A nanobody against a helical face of a SelT/selW/selH selenoprotein

A surface built from helices poses an awkward chemical problem when much of it is alanine. Methyl groups give a binder little to grip, and the acidic and polar side chains around them are costly to bury without a partner. That is the site here, on a SelT/selW/selH selenoprotein from Alphaproteobacteria, and the binder is a nanobody. All structures and binding outcomes below are computed predictions, with no experiment behind them.

The target sequence is: MSEVTIVYCRPCGYEKRAKEAAAALREQLALESDLVPGRGGIFEVRIGDRIVASRSKGHFPSPDEIVAAVAAARH

The starting nanobody is: QVQLQESGGGLVQAGGSLRLSCAASGNTSSINFMGWYRQAPGKEREFVAGIVGDFRLYADSVKGRFTISRDNAKNTVYLQMNSLKPEDTAVYYCAALLRGSPETYWGQGTQVTVSS

Here is the predicted structure of the unmutated complex.
């Protein structure tokens, strides 16, 4: 089971963004992520139950934001 | 493979300022994340500030008072600490993550003491 979960709205078309986030975490932090489809405009990056980055007010966290948030939370 | 050296710690009165530096040496071209953590006696280490590319992240407890910055030419990050409080007293550690590596590199720490 991966340390990181990315929950994303599949019908909204966010799967590409979720895959890009997962690739950034793999490439930059050597972390694997579980991609979990959802709905309702969700886009969240979680460590366990903790949300460390998310879409808010129409803004998506950039790959750099996601990497920084995950790196910061792991220590 | 990477060495981190913190400097700039010391004793300062509440309300004062300090600037910490963390110089990276060795195989620095792969460093992707650099950040600051702190640990006060009897407490768990906590995140203070980090930088990835141009993105800067801060713990809520230091937002508006601390600023992280990076000198690209020197592989050095800085932590400008303003409006210091006694609660900021801790050993401050620099951390670096290399692209594609699971390993975290740590400095030896620098003591910051804020007197009332």
């Amino acid at each position: 089971m991966s340390e990181v979960t990315i929950v994303y709205c599949r019908p909204c078309g966010y799967e590409k963004r979720a895959k890009e986030a997962a690739a950034a975490l793999r490439e930059q932090l050597a972390l694997e992520s579980d991609l979990v489809p959802g709905r309702g405009g969700i886009f969240e990056v979680r460590i366990g139950d903790r949300i460390v980055a998310s879409r808010s007010k129409g803004h998506f966290p950039s790959p750099d934001e996601i990497v920084a948030a995950v790196a910061a939370a792991r220590h | 493979q990477v060495q981190l050296q913190e400097s700039g710690g010391g004793l300062v009165q509440a309300g004062g300022s300090l600037r910490l530096s963390c110089a990276a040496s060795g195989n620095t071209s792969s460093i992707n994340f650099m950040g600051w953590y702190r640990q006060a006696p009897g407490k768990e280490r906590e995140f203070v500030a980090g930088i990835v590319g141009d993105f800067r992240l801060y713990a809520d407890s230091v937002k508006g008072r601390f600023t992280i910055s990076r000198d690209n030419a020197k592989n050095t990050v800085y932590l400008q600490m303003n409006s210091l409080k006694p609660e900021d007293t801790a050993v401050y550690y620099c951390a670096a993550l290399l692209r594609g590596s699971p390993e975290t590199y740590w400095g030896q720490g620098t003591q910051v003491t804020v007197s009332s």

Numbering runs sequentially along each chain, without an antibody scheme. The target presents one helical stretch from R26 to L29, another from D64 to A72, and the loop residues A30 and H75. The nanobody meets them with all three CDRs and part of its framework. Each mutant is built on the parent, meaning the best design so far, and compared with it.

The first mutant combines N32→I in CDR1 with L57→V in CDR2, and its predicted interface is worse than the parent's. N32 hydrogen-bonds to the target's Q28, whereas isoleucine can only rest against Q28 and L29. Valine keeps the leucine's contact with target A68, but the salt bridge from binder R99 to target E27 disappears. The polar losses may explain the decline, though the two substitutions cannot be separated.

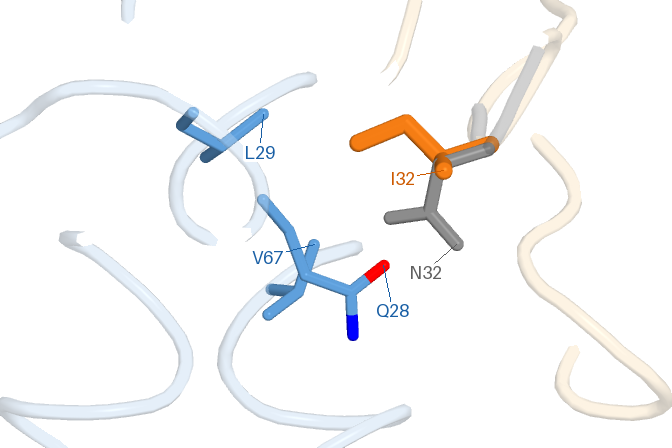
N32→I near target Q28, L29 and V67, with the old side chain gray, the new one orange and target residues blue. In every panel, a dashed line is a polar contact in that particular model; the text goes by what most predictions agree on, which may be fewer bonds.

Applied to the parent, F33→H in CDR1 and F55→N in CDR2 are predicted to disfavor binding strongly. Both phenylalanines lie on the target's second helical stretch, F33 against A68 and A71, F55 against E65 and A68. With smaller, more polar groups in their place, no reliable docked structure emerges, plausibly because the alanines lose their nonpolar cover.

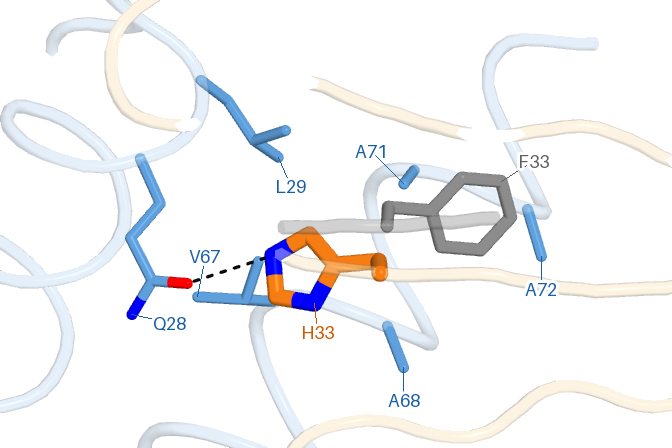
F33→H with target Q28, L29, V67, A68, A71 and A72.

For T104→S in CDR3, the predicted verdict is an equivalent binder, and the parent stays. Threonine both touches and hydrogen-bonds to target H75, while serine keeps only the touch. That hydrogen bond seems to contribute little.

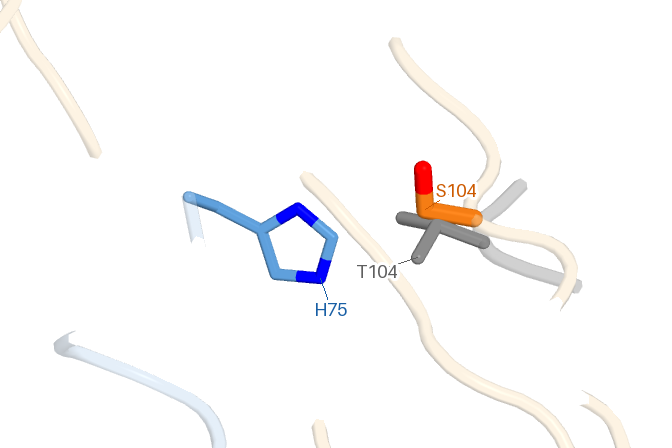
T104→S beside target H75.

With N32→W and T104→D, the interface is predicted to be far worse than the parent's. The original residues hydrogen-bond to target Q28 and H75 respectively, and the mutant cannot be placed with confidence. An indole may be too bulky beside Q28, but the new charge near H75 could also contribute.

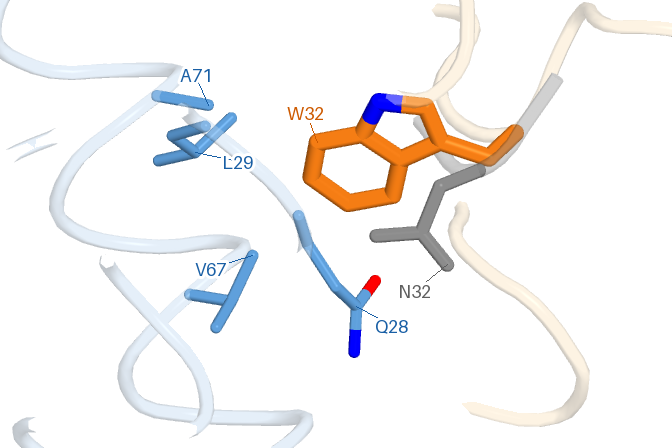
N32→W with target Q28, L29, V67 and A71.

Introducing V52→D in CDR2 and L98→F in CDR3 is expected to weigh heavily against binding. V52 sits on target D64, V67 and A68, while L98 only grazes Q28. The mutant has no dependable binding mode. I suspect the aspartate, which would put a carboxylate on a nonpolar patch next to another acid, although it is not tested alone.

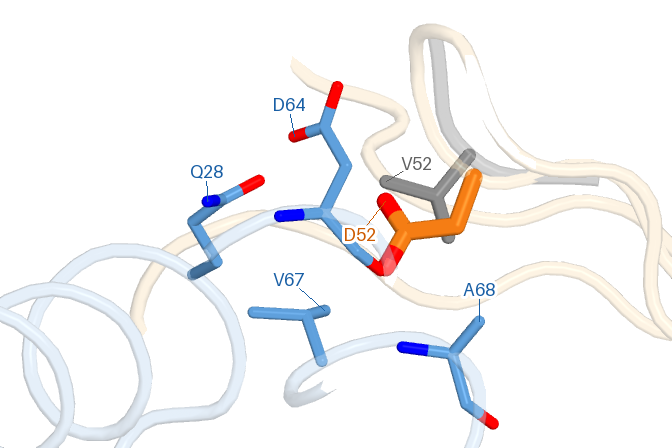
V52→D, laid onto the parent's pose, with target Q28, D64, V67 and A68.

R99→K in CDR3 gives a binder predicted to match the parent, which is retained. Arginine forms a salt bridge with target E27 and leans on Q28. Lysine lies against both without making the bridge, so a long, positive side chain appears to suffice.

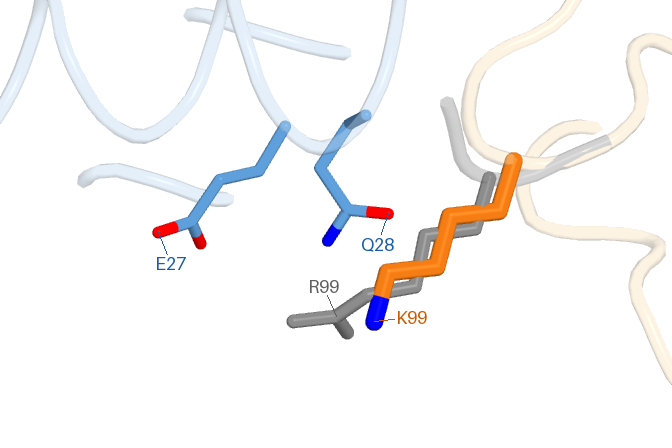
R99→K beside target E27 and Q28.

The modelled interface for N32→S with L97→R in CDR3 falls far below the parent's. N32 supplies the hydrogen bond to target Q28 and L97 covers A71, but the mutant finds no convincing placement. Pressing a guanidinium against an alanine is a plausible cause, though either substitution could be involved.

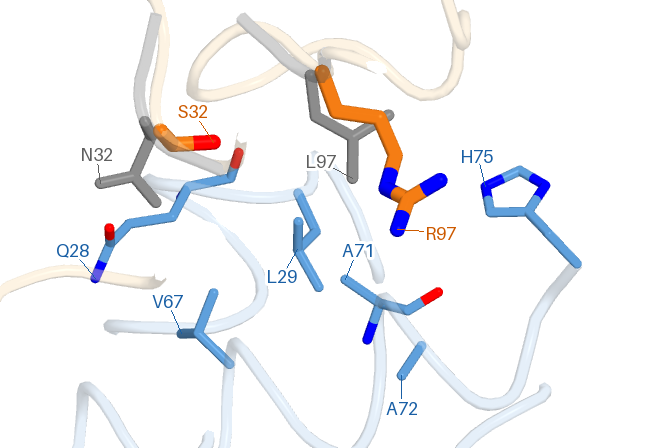
L97→R and N32→S, laid onto the parent's pose, with target Q28, L29, V67, A71, A72 and H75.

On its own, N32→Y is predicted to disfavor binding sharply. The small amide that bonded to target Q28 becomes an aromatic ring, and again the docking is unreliable. Here one substitution is responsible. Taken with the isoleucine and tryptophan mutants, it suggests that this position tolerates bulk poorly.

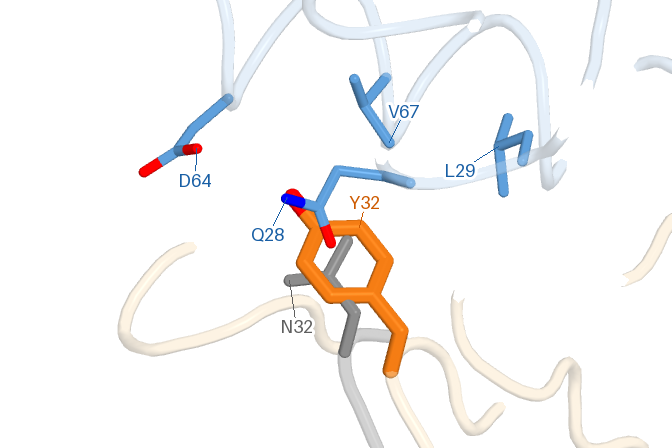
N32→Y with target Q28, L29, D64 and V67.

Pairing N32→S with F33→Y yields a predicted improvement, and this mutant becomes the parent. S32 hydrogen-bonds to the backbone of target Q28, and Y33 stays on A71 while giving up A68. Elsewhere, three polar links go: binder Y37 to the target's A72 backbone, R99 to E27, and the G100 backbone to that of Q28. The contacts therefore do not readily explain the gain, and neither substitution can claim it alone. Serine is evidently acceptable at 32, which points toward arginine as the trouble in its earlier pairing.

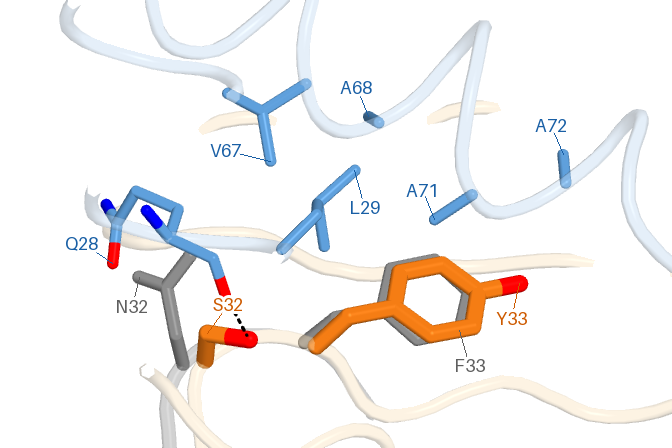
F33→Y and N32→S with target Q28, L29, V67, A68, A71 and A72.

G100→L and S101→N, both in CDR3, give a better predicted interface than the parent's and are carried forward. In the parent, G100 only skims target E27 and A30. Leucine packs against E27 and makes a backbone-to-backbone hydrogen bond with it, and binder P102 now rests on A30. Position 101 remains marginal, brushing L29 and A30 before and after. The loop seems better seated, though both substitutions may help shape it.

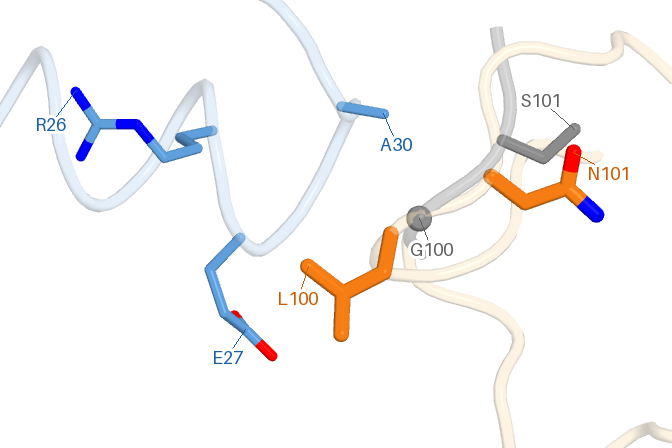
G100→L and S101→N with target R26, E27 and A30.

Applied to this parent, L100→R is predicted to be binding-neutral, so leucine stays. Arginine preserves the backbone hydrogen bond to target E27 and replaces the packing contact with a salt bridge. Exposed ion pairs compete with water, which may be why this one brings no net benefit.

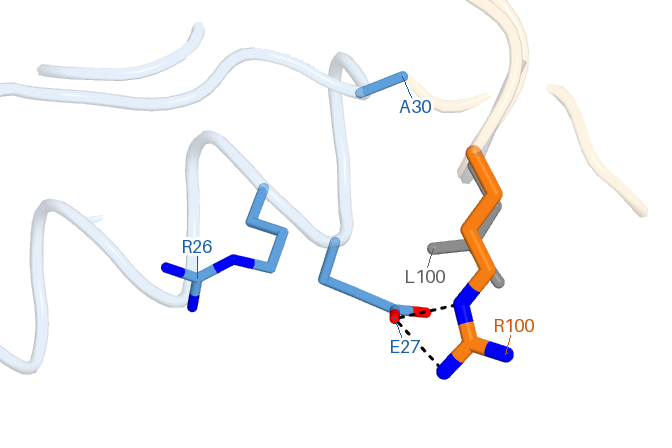
L100→R with target R26, E27 and A30.

For G53→R with F55→N, both in CDR2, the prediction is a badly impaired binder. Glycine hardly reaches target D64, whereas arginine forms a salt bridge with it, and binder Y37 regains its bond to the A72 backbone. However, N55 touches only D64, abandoning the ring's contacts with E65 and A68. Both mutants carrying N55 fare very poorly, which suggests the ring matters, although losing glycine's flexibility could also hurt.

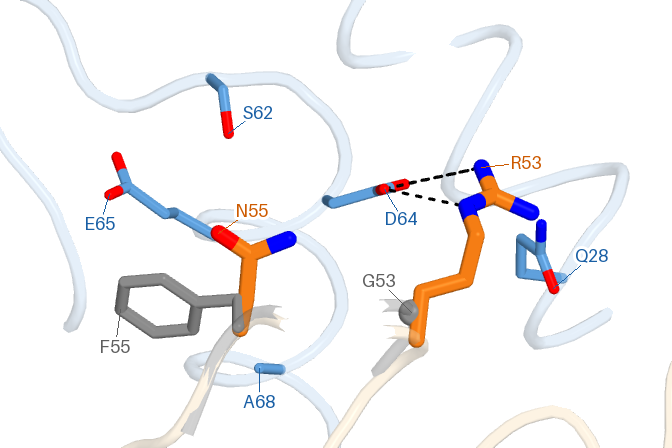
F55→N and G53→R with target Q28, S62, D64, E65 and A68.

The predicted interface for F55→Y is about equal to that of the parent, which stays in place. Tyrosine keeps the contacts with target E65 and A68, reaches D64 and adds a hydrogen bond to E65. The ring appears to do the useful work, with little gained from the hydroxyl.

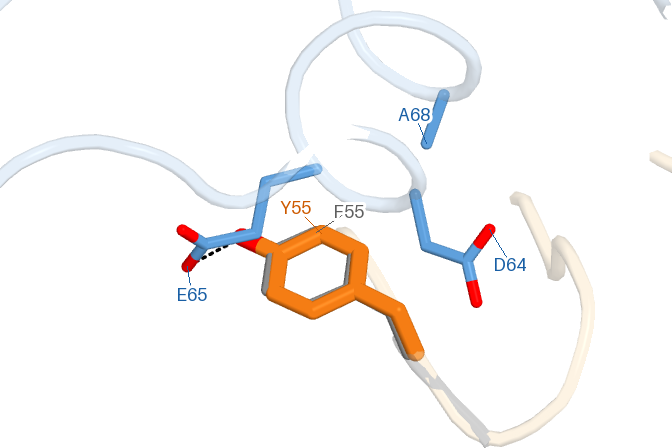
F55→Y beside target D64, E65 and A68.

Together, V52→P and D54→F in CDR2 are expected to disfavor binding severely. The valine contacts target D64, V67 and A68, while D54 is barely within reach of D64. No trustworthy complex is obtained. Proline removes a backbone NH and restricts the chain, so it may distort the loop, but the phenylalanine's share is unknown.

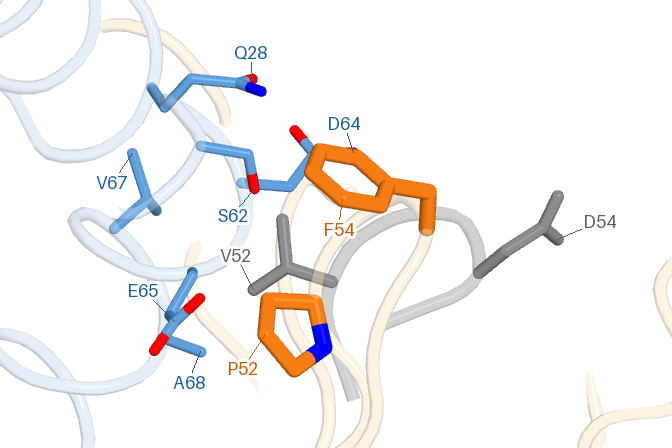
V52→P and D54→F, laid onto the parent's pose, with target Q28, S62, D64, E65, V67 and A68.

L97→V produces a binder predicted to be improved, and it becomes the parent. Leucine by now touches target L29 and A71, and the shorter valine keeps only L29. A lost contact does not itself explain a gain. Perhaps a compact, β-branched residue lets CDR3 settle more comfortably, which would also fit the poor showing of the mutant with arginine here.

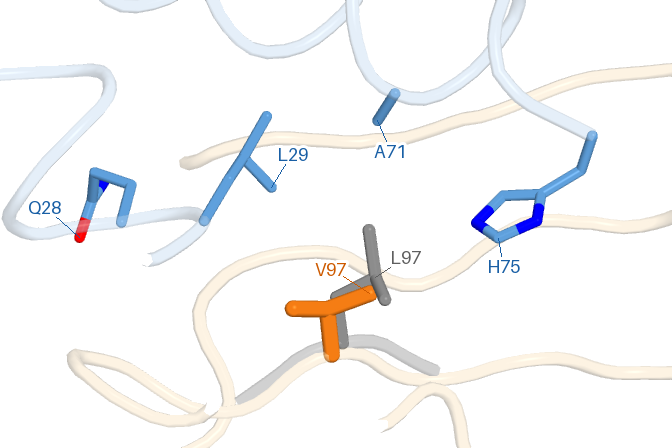
L97→V with target Q28, L29, A71 and H75.

With Y33→I and D54→Y, the computed interface is much worse than the parent's. Isoleucine leaves target A71, where the tyrosine lay, and contacts L29 and V67 instead. Position 54 scarcely meets D64 with either side chain. Losing the broad ring over A71 is the more obvious explanation, though an effect of Y54 on its own loop remains possible.

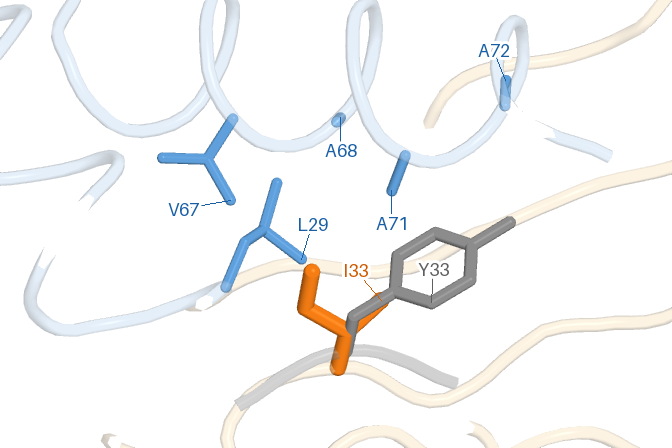
Y33→I with target L29, V67, A68, A71 and A72.

Applied to the parent, L100→S is predicted to disfavor binding. Both the packing and the backbone hydrogen bond with target E27 vanish, leaving serine just grazing A30. Binder R99 also loses its salt bridge to E27, which had re-formed in the parent. Since leucine and arginine perform alike, a sizeable side chain probably helps hold this loop against E27.

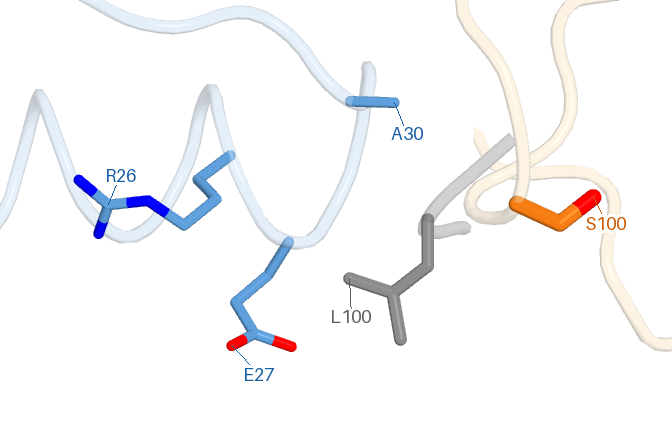
L100→S with target R26, E27 and A30.

F55→Y, now made in the V97 background, is again predicted to give an equivalent binder, and phenylalanine is kept. Both rings lie against target D64, E65 and A68, and this time tyrosine makes no hydrogen bond. The same outcome with or without that bond supports the idea that packing is what counts here.

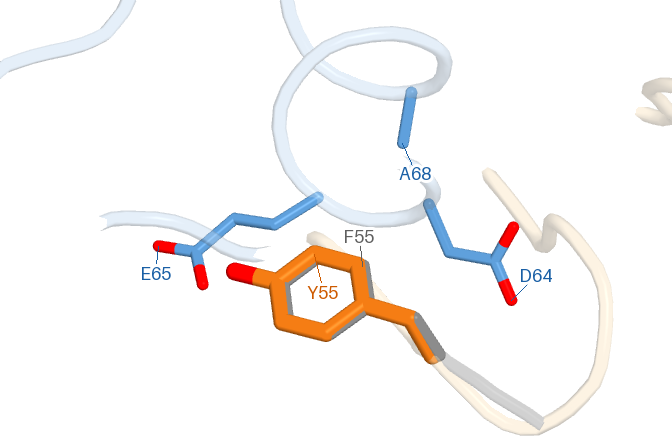
F55→Y beside target D64, E65 and A68.

The best design overall carries N32→S, F33→Y, L97→V, G100→L and S101→N. It is predicted to bind far better than the starting nanobody, with a confidently modelled interface.

Its sequence is: QVQLQESGGGLVQAGGSLRLSCAASGNTSSISYMGWYRQAPGKEREFVAGIVGDFRLYADSVKGRFTISRDNAKNTVYLQMNSLKPEDTAVYYCAAVLRLNPETYWGQGTQVTVSS

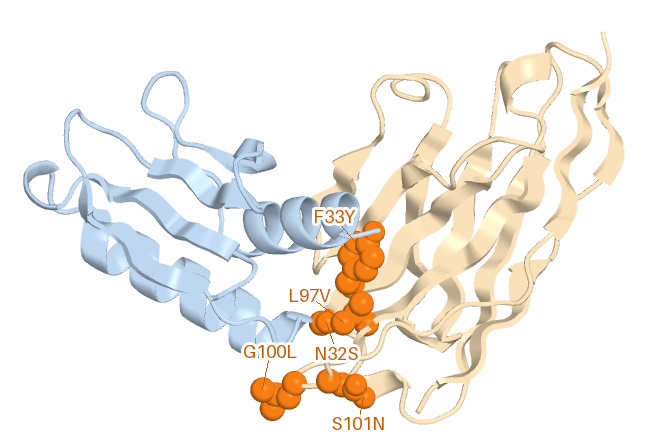
The whole final complex, with the target pale blue, the binder pale orange and side chains that differ from the start as orange spheres.

On the target's alanine-rich helix, the predictions favor nonpolar cover: phenylalanine or tyrosine at binder position 33 over A71, either ring at 55 over D64, E65 and A68, and valine at 52 against V67 and A68. Binder L57 and the framework residues F47, Y37 and W106 extend the contact across A68, A72 and H75, although none is tested alone. Threonine or serine serves at 104, beside H75.

On the other helix, they favor a small polar residue at 32 bonding to target Q28, and a compact valine at 97 against L29. Target E27 is well served by arginine or lysine at 99 and by leucine or arginine at 100, whose backbone bonds to it.

The things to avoid, in these predictions, are bulk at 32 and a small side chain at 100. With less certainty, because they come from paired substitutions, so are charge at 52 or 97, proline at 52, and replacing the large rings at 33 and 55 with smaller groups. An extra salt bridge or hydrogen bond at the rim is not enough in itself, and the models favor keeping the close packing that surrounds it.